The target was an XRE family transcriptional regulator from Enterococcus.

Target sequence: MDKGVADIVKIKQVLKQESVKSLVEGTGLSKSTISSLKSGTRKVEKLNLSAAIKLTEYSDQVFRPIIEIWGEKPKK

Starting nanobody sequence: EVQLLESGGGLVQPGGSLRLSCAASGFTLSDYFMSWVRQAPGKGPEWVSGIRENGGYTYYADSVKGRFTISRDNSKNTLYLQMNSLRAEDTAVYYCARFEFYPGSGRYVIDYRGQGTLVTVSS

Here is the predicted structure of the unmutated complex.
């Protein structure tokens, strides 16, 4: 469980990974807020602290990494 | 130089417990998605459990949920796996693994692992 941490890297990761519907349902943030963050018209760095914490917590809740134990390294 | 040194493996009866340790050097454990990966004889590697960078949230394969607990002690730069209610199918070499995230592909790819520690669960 997060201690009220806001992590911009995790927020950017979860915005890329999850759908608008999932993010709205999981964070309680508005559809317009989520859509603007995903499109980049609203900057993650300008989120209020409460929104940033909700997104960070959701990022950890839905963390489903694609894990490669052996194989060719992908493009960075 | 990055090093990962596992310990704590051994022979245990079904229903028993073991605690594995992984001493890390050359990097800060909490900066990385760290995991335990196991490889049973004649099988491919299987991801078991992971602990997320920074916040320390934990994740488990379905086969071990409720029986295994991953943790870390940042002051000792050490990763742990507490294994309870052990079963014969848990027999494997257990590796401590560091993963790097590749944003373009969205994948976590292993970049370092230790030598492994053998866990044998047998009557």
């Amino acid at each position: 469980m997060d201690k009220g941490v806001a992590d911009i890297v995790k927020i950017k990761q979860v915005l890329k990974q999850e759908s608008v519907k999932s993010l709205v349902e999981g964070t309680g943030l508005s559809k317009s807020t989520i859509s603007s963050l995903k499109s980049g018209t609203r900057k993650v760095e300008k989120l209020n602290l409460s929104a940033a914490i909700k997104l960070t917590e959701y990022s950890d809740q839905v963390f489903r990494p694609i894990i490669e134990i052996w194989g060719e390294k992908p493009k960075k | 130089e990055v090093q990962l040194l596992e310990s704590g493996g051994g022979l245990v009866q079904p229903g028993g417990s073991l605690r594995l340790s992984c001493a890390a050097s050359g990097f800060t454990l909490s900066d990385y998605f760290m995991s335990w990966v196991r490889q049973a004889p004649g099988k491919g590697p299987e991801w078991v459990s992971g602990i997320r960078e920074n916040g320390g949230y934990t994740y488990y394969a379905d086969s071990v949920k409720g029986r295994f607990t991953i943790s870390r002690d940042n002051s000792k730069n050490t990763l742990y796996l507490q294994m309870n209610s052990l079963r014969a199918e848990d027999t494997a070499v257990y590796y401590c693994a560091r993963f790097e995230f590749y944003p373009g592909s969205g994948r976590y790819v292993i970049d370092y692992r230790g030598q492994g520690t053998l866990v044998t669960v047998s009557s």

All structures and binding outcomes described here were computed rather than measured.

Under the mutation of binder arginine 107 to phenylalanine, predicted binding to the target was worse. In the starting design, this CDR3 arginine lay against the target's Ile66 and formed a salt bridge with its Glu68. The variant could not be placed reliably on the target, but phenylalanine carries no charge, so loss of the ion pair was a plausible cause.

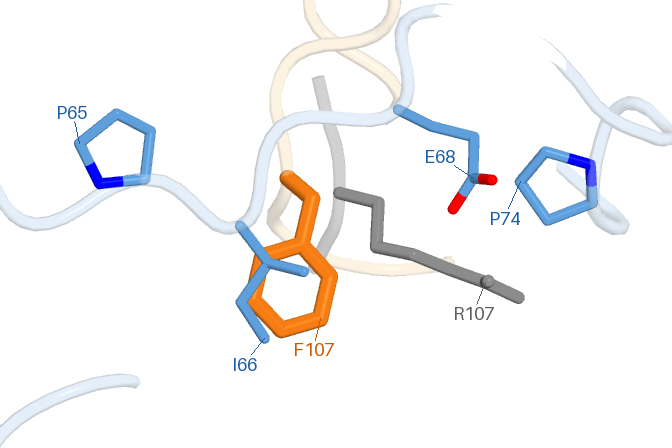
Arginine 107 to phenylalanine is overlaid on the earlier pose, with the old side chain gray, the new one orange, and target Pro65, Ile66, Glu68 and Pro74 blue. Throughout, dashed lines are the polar contacts of just the one model drawn; only those that persist from model to model count as bonds in the text.

Judging by the models, changing binder arginine 52 to tyrosine was a loss for binding. From CDR2, the arginine had formed a salt bridge with target Asp60, hydrogen-bonded to Gln13 and Ser59, and rested against Phe63 and the like-charged Lys10. No dependable pose emerged for tyrosine, whose single hydroxyl probably could not replace the charge and multiple donors of a guanidinium group.

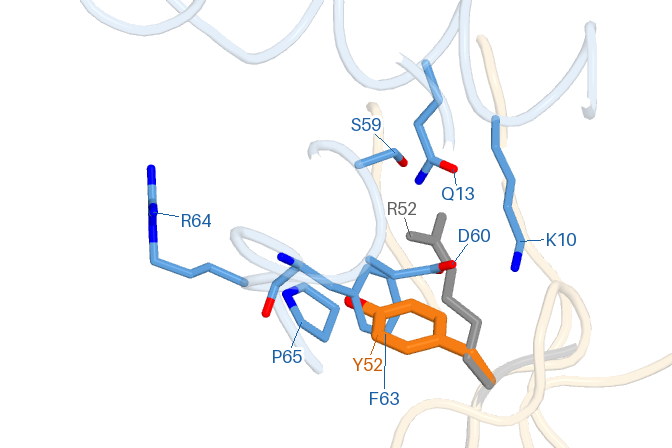
Arginine 52 to tyrosine is overlaid on the earlier pose among target Lys10, Gln13, Ser59, Asp60 and Phe63.

The binder containing arginine 52 to serine and serine 105 to tryptophan was predicted to bind more loosely than the starting design. Serine was probably too short to reach the arginine's polar partners, while Ser105 in CDR3 had had no steady contact to lose. The complex was too uncertain to show what the tryptophan did.

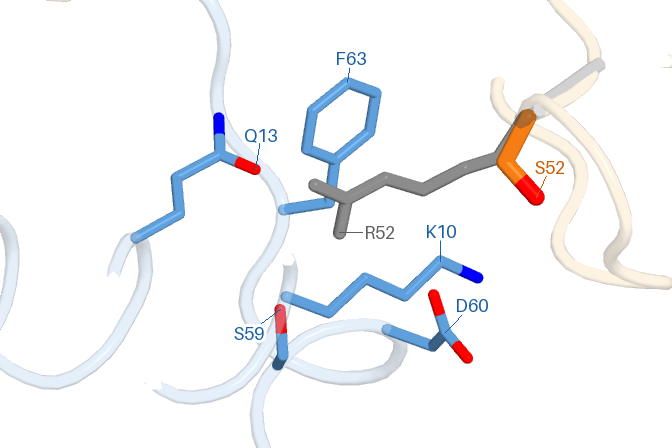
Arginine 52 to serine is superimposed on the earlier pose with target Lys10, Gln13, Ser59, Asp60 and Phe63.

Modelled with the target, the arginine 52 to glutamate variant appeared to be a weaker binder. A negative charge might have suited target Lys10, but it would also have faced Asp60, the arginine's salt bridge partner. That conflict remained an inference, since the variant had no convincing pose.

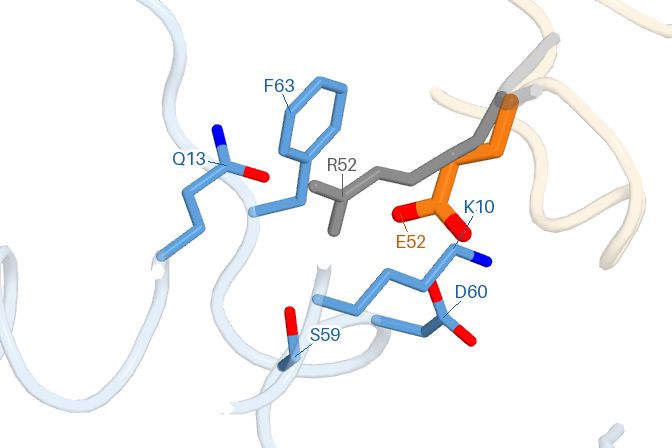
Arginine 52 to glutamate is laid onto the earlier pose beside target Lys10, Gln13, Ser59, Asp60 and Phe63.

With binder arginine 52 changed to tryptophan, computed binding was worse, and the binding geometry was unresolved. An indole could in principle cover target Phe63, but it offers Asp60 no countercharge. Aromatic, small and acidic replacements had all fared poorly, suggesting that the site needed arginine's combination of reach, charge and hydrogen bonding. The starting sequence remained the best design so far.

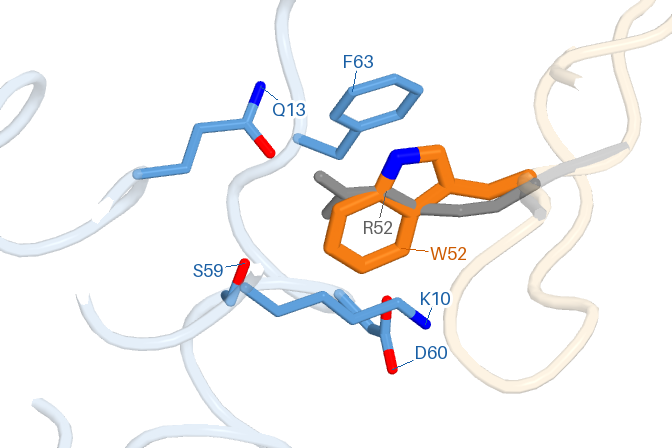
Arginine 52 to tryptophan is overlaid on the earlier pose with target Lys10, Gln13, Ser59, Asp60 and Phe63.

On the evidence of the models, mutating binder tyrosine 59 to valine and tyrosine 102 to aspartate was a gain for binding. In CDR2, Tyr59 had touched target Asp60 and Phe63 and hydrogen-bonded to the Asp60 backbone. Valine instead sat against Phe63 and Pro65, a nonpolar surface suited to its branched side chain. In CDR3, Asp102 gave up the tyrosine's contact with target Pro74 and found no steady partner.

Elsewhere, the backbone of binder Asn54 gained a hydrogen bond to target Lys10, and binder Phe101 reached target Lys12. This comparison could not divide the credit between the mutations, and both were carried forward.

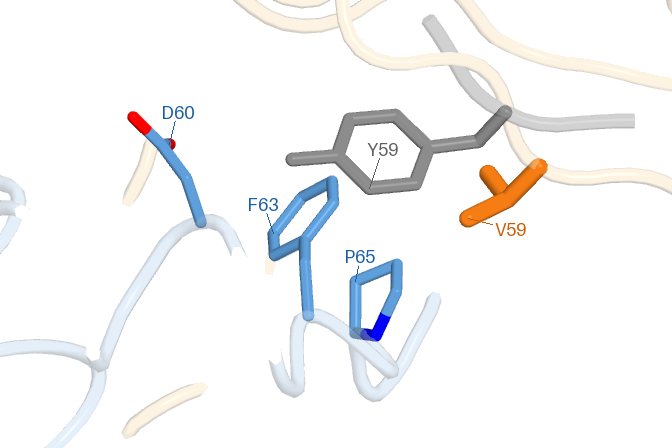
Tyrosine 59 to valine is shown with target Asp60, Phe63 and Pro65.

The sequence containing tyrosine 57 to glutamate and tyrosine 108 to phenylalanine was predicted to bind far more loosely than the best design so far. Binder Tyr57 in CDR2 had leaned on target Asp60, where glutamate risked repulsion. Binder Tyr108 in CDR3 had covered target Gln13, Phe63 and Pro65 while pairing its backbone with Ile66 and Glu68. Phenylalanine removed only a hydroxyl, but without a reliable pose neither mutation could be cleared of blame.

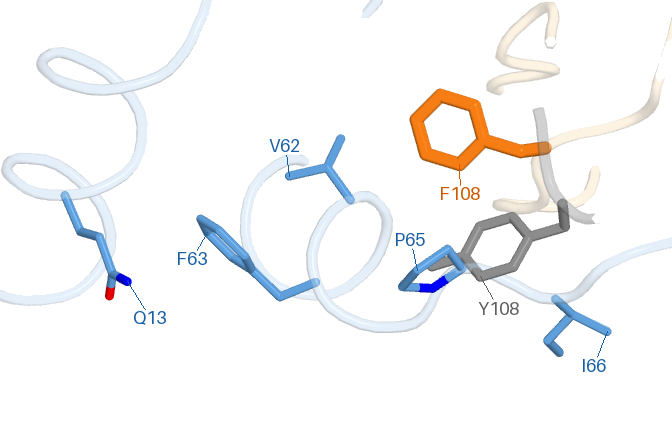
Tyrosine 108 to phenylalanine is shown among target Gln13, Val62, Phe63, Pro65 and Ile66.

The variant with tyrosine 57 to asparagine and phenylalanine 101 to threonine seemed a weaker binder when modelled. Binder Asn57 stayed against target Asp60 and added a hydrogen bond to its backbone. In CDR3, however, Phe101 had spanned Val9, Lys12 and Gln13 on a target helix, whereas threonine only grazed Gln13. Binder Tyr108 also lost touch with that glutamine. Reduced coverage of the helix probably outweighed the new bond.

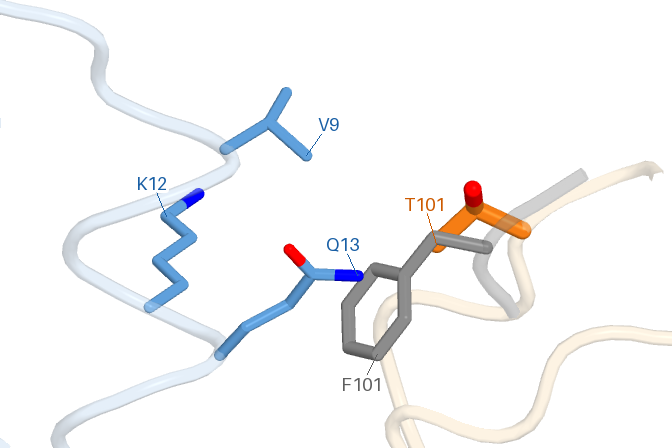
Phenylalanine 101 to threonine is shown beside target Val9, Lys12 and Gln13.

Under the binder mutations arginine 52 to tryptophan and arginine 107 to isoleucine, predicted binding was far worse. The arginines had formed salt bridges with target Asp60 and Glu68, respectively, and neither replacement could do so. Losing both pairings was a reasonable explanation, although no trustworthy complex was obtained.

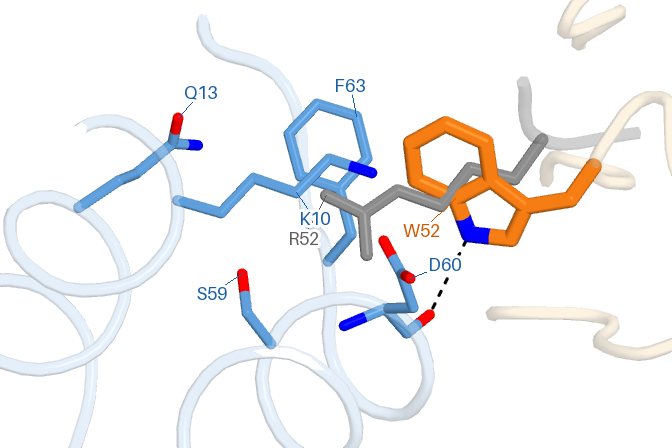
Arginine 52 to tryptophan is shown with target Lys10, Gln13, Ser59, Asp60 and Phe63.

As the predictions had it, changing binder phenylalanine 33 to valine and tyrosine 108 to valine was a large loss for binding. Phe33 in CDR1 had contacted target Phe63, Pro65 and Ile67, sharing the first two with binder Tyr108. The variant's placement was uncertain, but two valines were probably too small to cover the hydrophobic patch that the rings had buried.

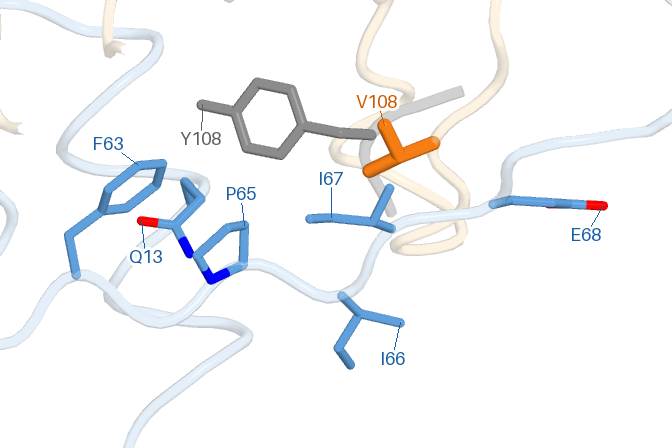
Tyrosine 108 to valine is overlaid on the earlier pose with target Gln13, Phe63 and Pro65 through Glu68.

The binder containing aspartate 102 to tyrosine was expected to bind far more loosely and had no well-defined pose. This mutation restored the starting residue while keeping Val59, so it showed that Asp102 mattered in this background. Contacts did not explain why, as the aspartate had no lasting ones. Longer-range attraction to the target's Lys73, Lys75 and Lys76 was one possibility.

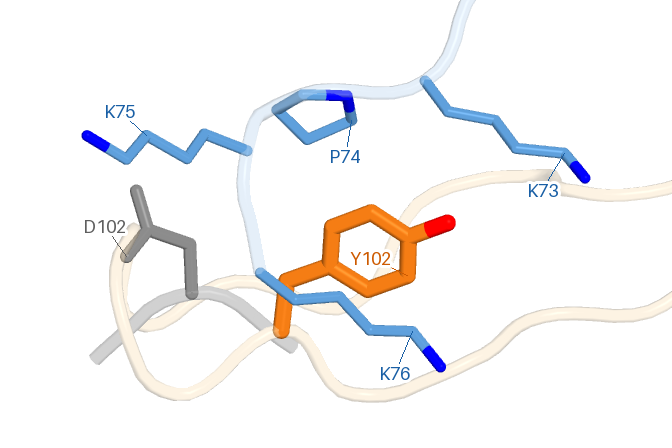
Aspartate 102 to tyrosine is shown with target Lys73, Pro74, Lys75 and Lys76.

In modelling, the variant with glutamate 53 to glutamine and valine 109 to glutamine appeared to be a much weaker binder. Binder Glu53 in CDR2 had hydrogen-bonded to target Lys10 through its backbone, and binder Val109 in CDR3 had only brushed target Glu68 and Lys73. These modest contacts did not account for so large an effect, and the variant gave no reliable structure to inspect.

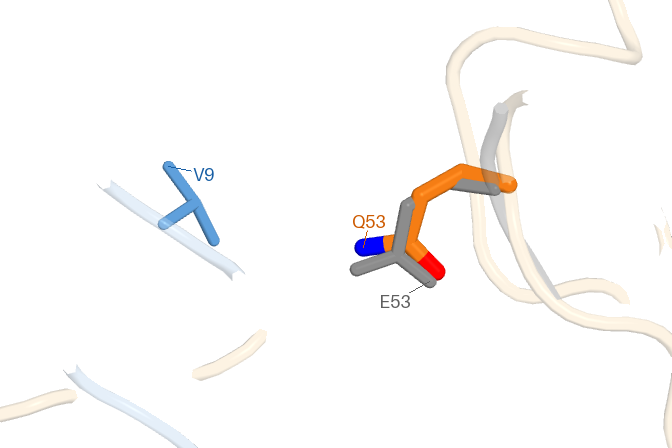
Glutamate 53 to glutamine is superimposed on the earlier pose near target Val9.

With binder phenylalanine 99 changed to asparagine and glutamate 100 to tryptophan, computed binding was essentially unaffected. Within CDR3, Asn99 kept little of the ring's contact with target Ile67, but Trp100 reached target Pro74, whereas glutamate had had no regular partner. Binder Ile110 also met target Ile67, while binder Asn54 lost its backbone bond to target Lys10. Gains and losses apparently cancelled, and neither mutation was kept.

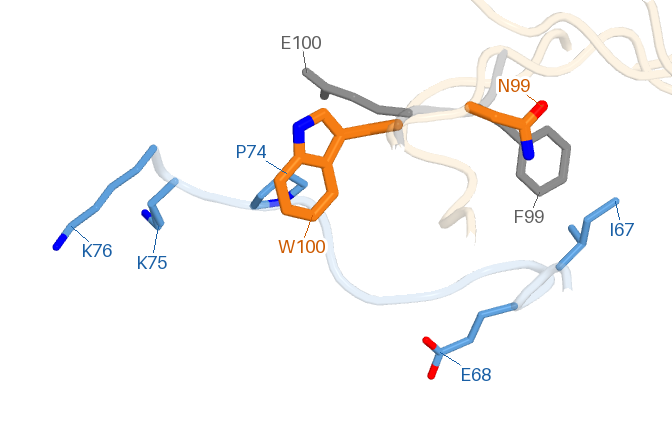
Phenylalanine 99 to asparagine and glutamate 100 to tryptophan are shown with target Ile67, Glu68, Pro74, Lys75 and Lys76.

Judging by the models, binder asparagine 54 to tyrosine was a gain for binding. This CDR2 position traded a backbone hydrogen bond to target Lys10 for a glancing contact with Asp7, which hardly explained the result. The benefit may have been indirect: binder Glu53 settled against target Lys10, despite nearing the like-charged Asp7, and binder Val109 closed onto target Glu68. This variant became the best design so far.

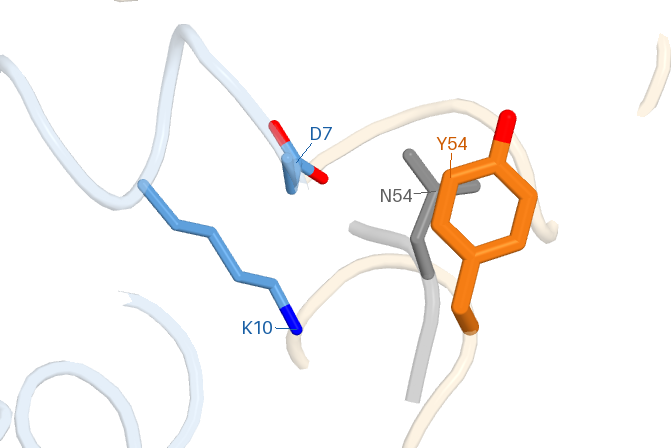
Asparagine 54 to tyrosine is shown beside target Asp7 and Lys10.

Under the binder mutations aspartate 111 to glutamate and tyrosine 112 to tryptophan, predicted binding was far worse. Neither CDR3 position held a steady target contact before or after. Binder Tyr57 gained contact with target Phe63, but binder Glu53 drew away from target Asp7 and Lys10, and binder Phe101 from target Val9. The larger side chains may have disturbed the loop's shape, though the contacts left the size of the loss unexplained.

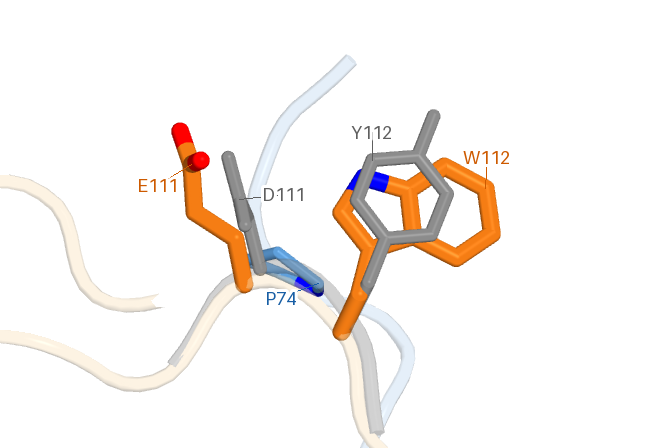
Aspartate 111 to glutamate and tyrosine 112 to tryptophan are shown with target Pro74, the old binder laid onto the new pose.

The sequence containing tyrosine 54 to asparagine and isoleucine 110 to proline was predicted to bind more tightly, and both mutations were carried forward. The restored binder Asn54 now hydrogen-bonded to target Asp7. In CDR3, Ile110 had rested on target Ile69, whereas proline lay against Glu68 and Trp70, and binder Ala97 also met that tryptophan. Binder Tyr57 gained contact with target Phe63, binder Arg52 lost its bond to the backbone of target Ser59, and binder Glu53 moved away from target Asp7 and no longer lay against Lys10.

Because position 54 had reverted, only Pro110 distinguished this variant from the earlier design bearing Val59 and Asp102, so the advance over that design belonged to proline. Its rigid, nonpolar ring probably offered a good seat for the target's indole.

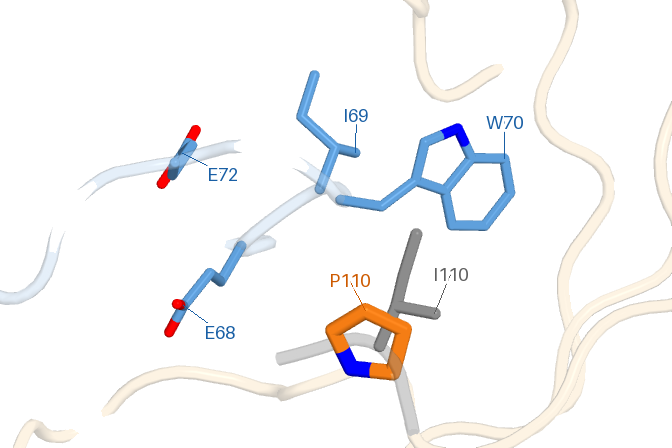
Isoleucine 110 to proline is shown with target Glu68, Ile69, Trp70 and Glu72.

Modelled in complex, the variant with tyrosine 57 to aspartate and arginine 107 to lysine seemed a much weaker binder. Binder Lys107 touched target Ile66, just as arginine did in the best design so far, where the Glu68 salt bridge was already absent. Binder Asp57 gave up the tyrosine's contact with target Phe63 and formed a salt bridge with Lys10, but sat near the negative Asp60. Binder Glu53 lost its backbone bond to target Lys10, and binder Tyr108 its contact with target Gln13. These changes cast more suspicion on position 57 without isolating it.

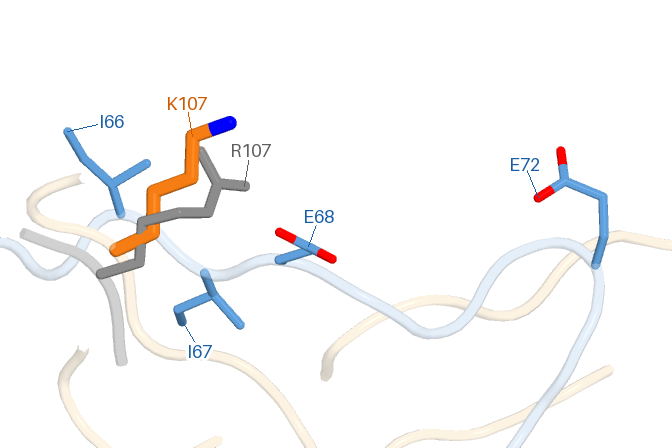
Arginine 107 to lysine is shown beside target Ile66, Ile67, Glu68 and Glu72.

With binder glutamate 53 changed to arginine and glycine 106 to leucine, computed binding was far worse, and no credible pose was found. The Glu53 backbone had bonded to target Lys10, which an arginine might repel. Gly106 in CDR3 had skimmed target Lys16 and Ile66, where leucine might crowd the interface or restrict the loop. Either could have been responsible.

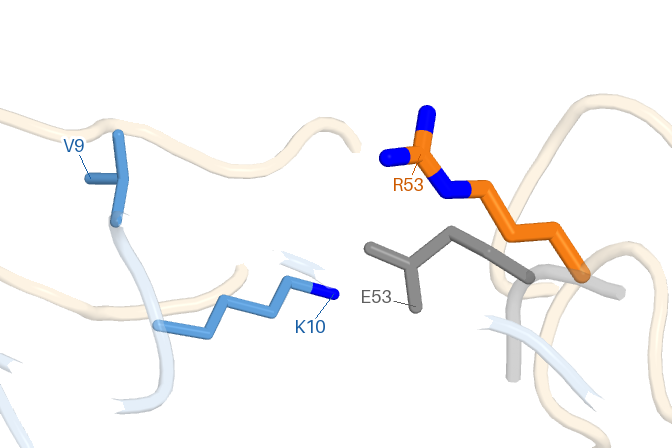
Glutamate 53 to arginine is shown near target Val9 and Lys10.

As modelled, binder phenylalanine 101 to tryptophan was a large loss for binding. Phenylalanine had lain along target Lys12, Gln13 and Lys16, while tryptophan contacted Val9 and Gln13 and left both lysines. New hydrogen bonds from binder Arg52 to the target's Ser59 backbone and from binder Tyr108 to target Gln13 did not compensate. Together with the threonine variant, this suggested that the helix surface suited a ring of phenylalanine's size.

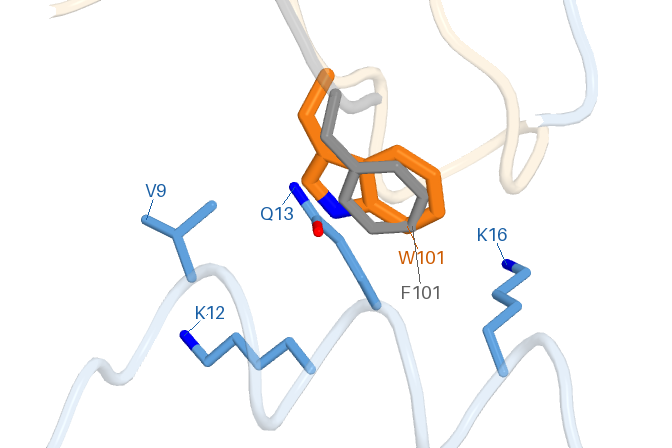
Phenylalanine 101 to tryptophan is shown with target Val9, Lys12, Gln13 and Lys16.

The best design overall carried tyrosine 59 to valine, tyrosine 102 to aspartate and isoleucine 110 to proline, and its predicted binding was far better than that of the starting nanobody.

Final sequence: EVQLLESGGGLVQPGGSLRLSCAASGFTLSDYFMSWVRQAPGKGPEWVSGIRENGGYTVYADSVKGRFTISRDNSKNTLYLQMNSLRAEDTAVYYCARFEFDPGSGRYVPDYRGQGTLVTVSS

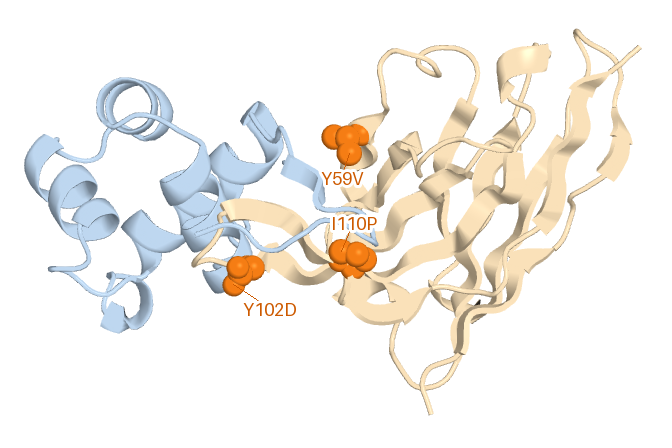
The whole final complex is shown with the target pale blue, the binder pale orange, and the side chains that differ from the start as orange spheres.

Against this target, the predictions favored a polar anchor beside a broad nonpolar surface. The anchor was binder Arg52, whose long, positive side chain engaged target Gln13, Ser59 and Asp60. The binder's aromatic Phe33, Tyr57 and Tyr108 and compact Val59 surrounded target Phe63, and the Tyr108 backbone paired with the target strand at Ile66 and Glu68. Binder Trp47 and Phe99 covered target Ile67, while binder Pro110, Ala97 and neighboring framework residues enclosed target Trp70. The models also preferred phenylalanine at binder position 101 against the helix, arginine at 107 beside the strand, and aspartate over tyrosine at 102, despite its lack of a steady contact.

The predictions disfavored replacing binder Arg52 or enlarging Phe101. On the less certain evidence of paired mutations, they also argued against shrinking the binder's rings at 33, 101 and 108, placing an acid at 57 near target Asp60, removing the acid at 53, and enlarging residues 111 and 112. An added hydrogen bond or salt bridge did not rescue the variants that gave up aromatic packing on the target's helix or its Phe63.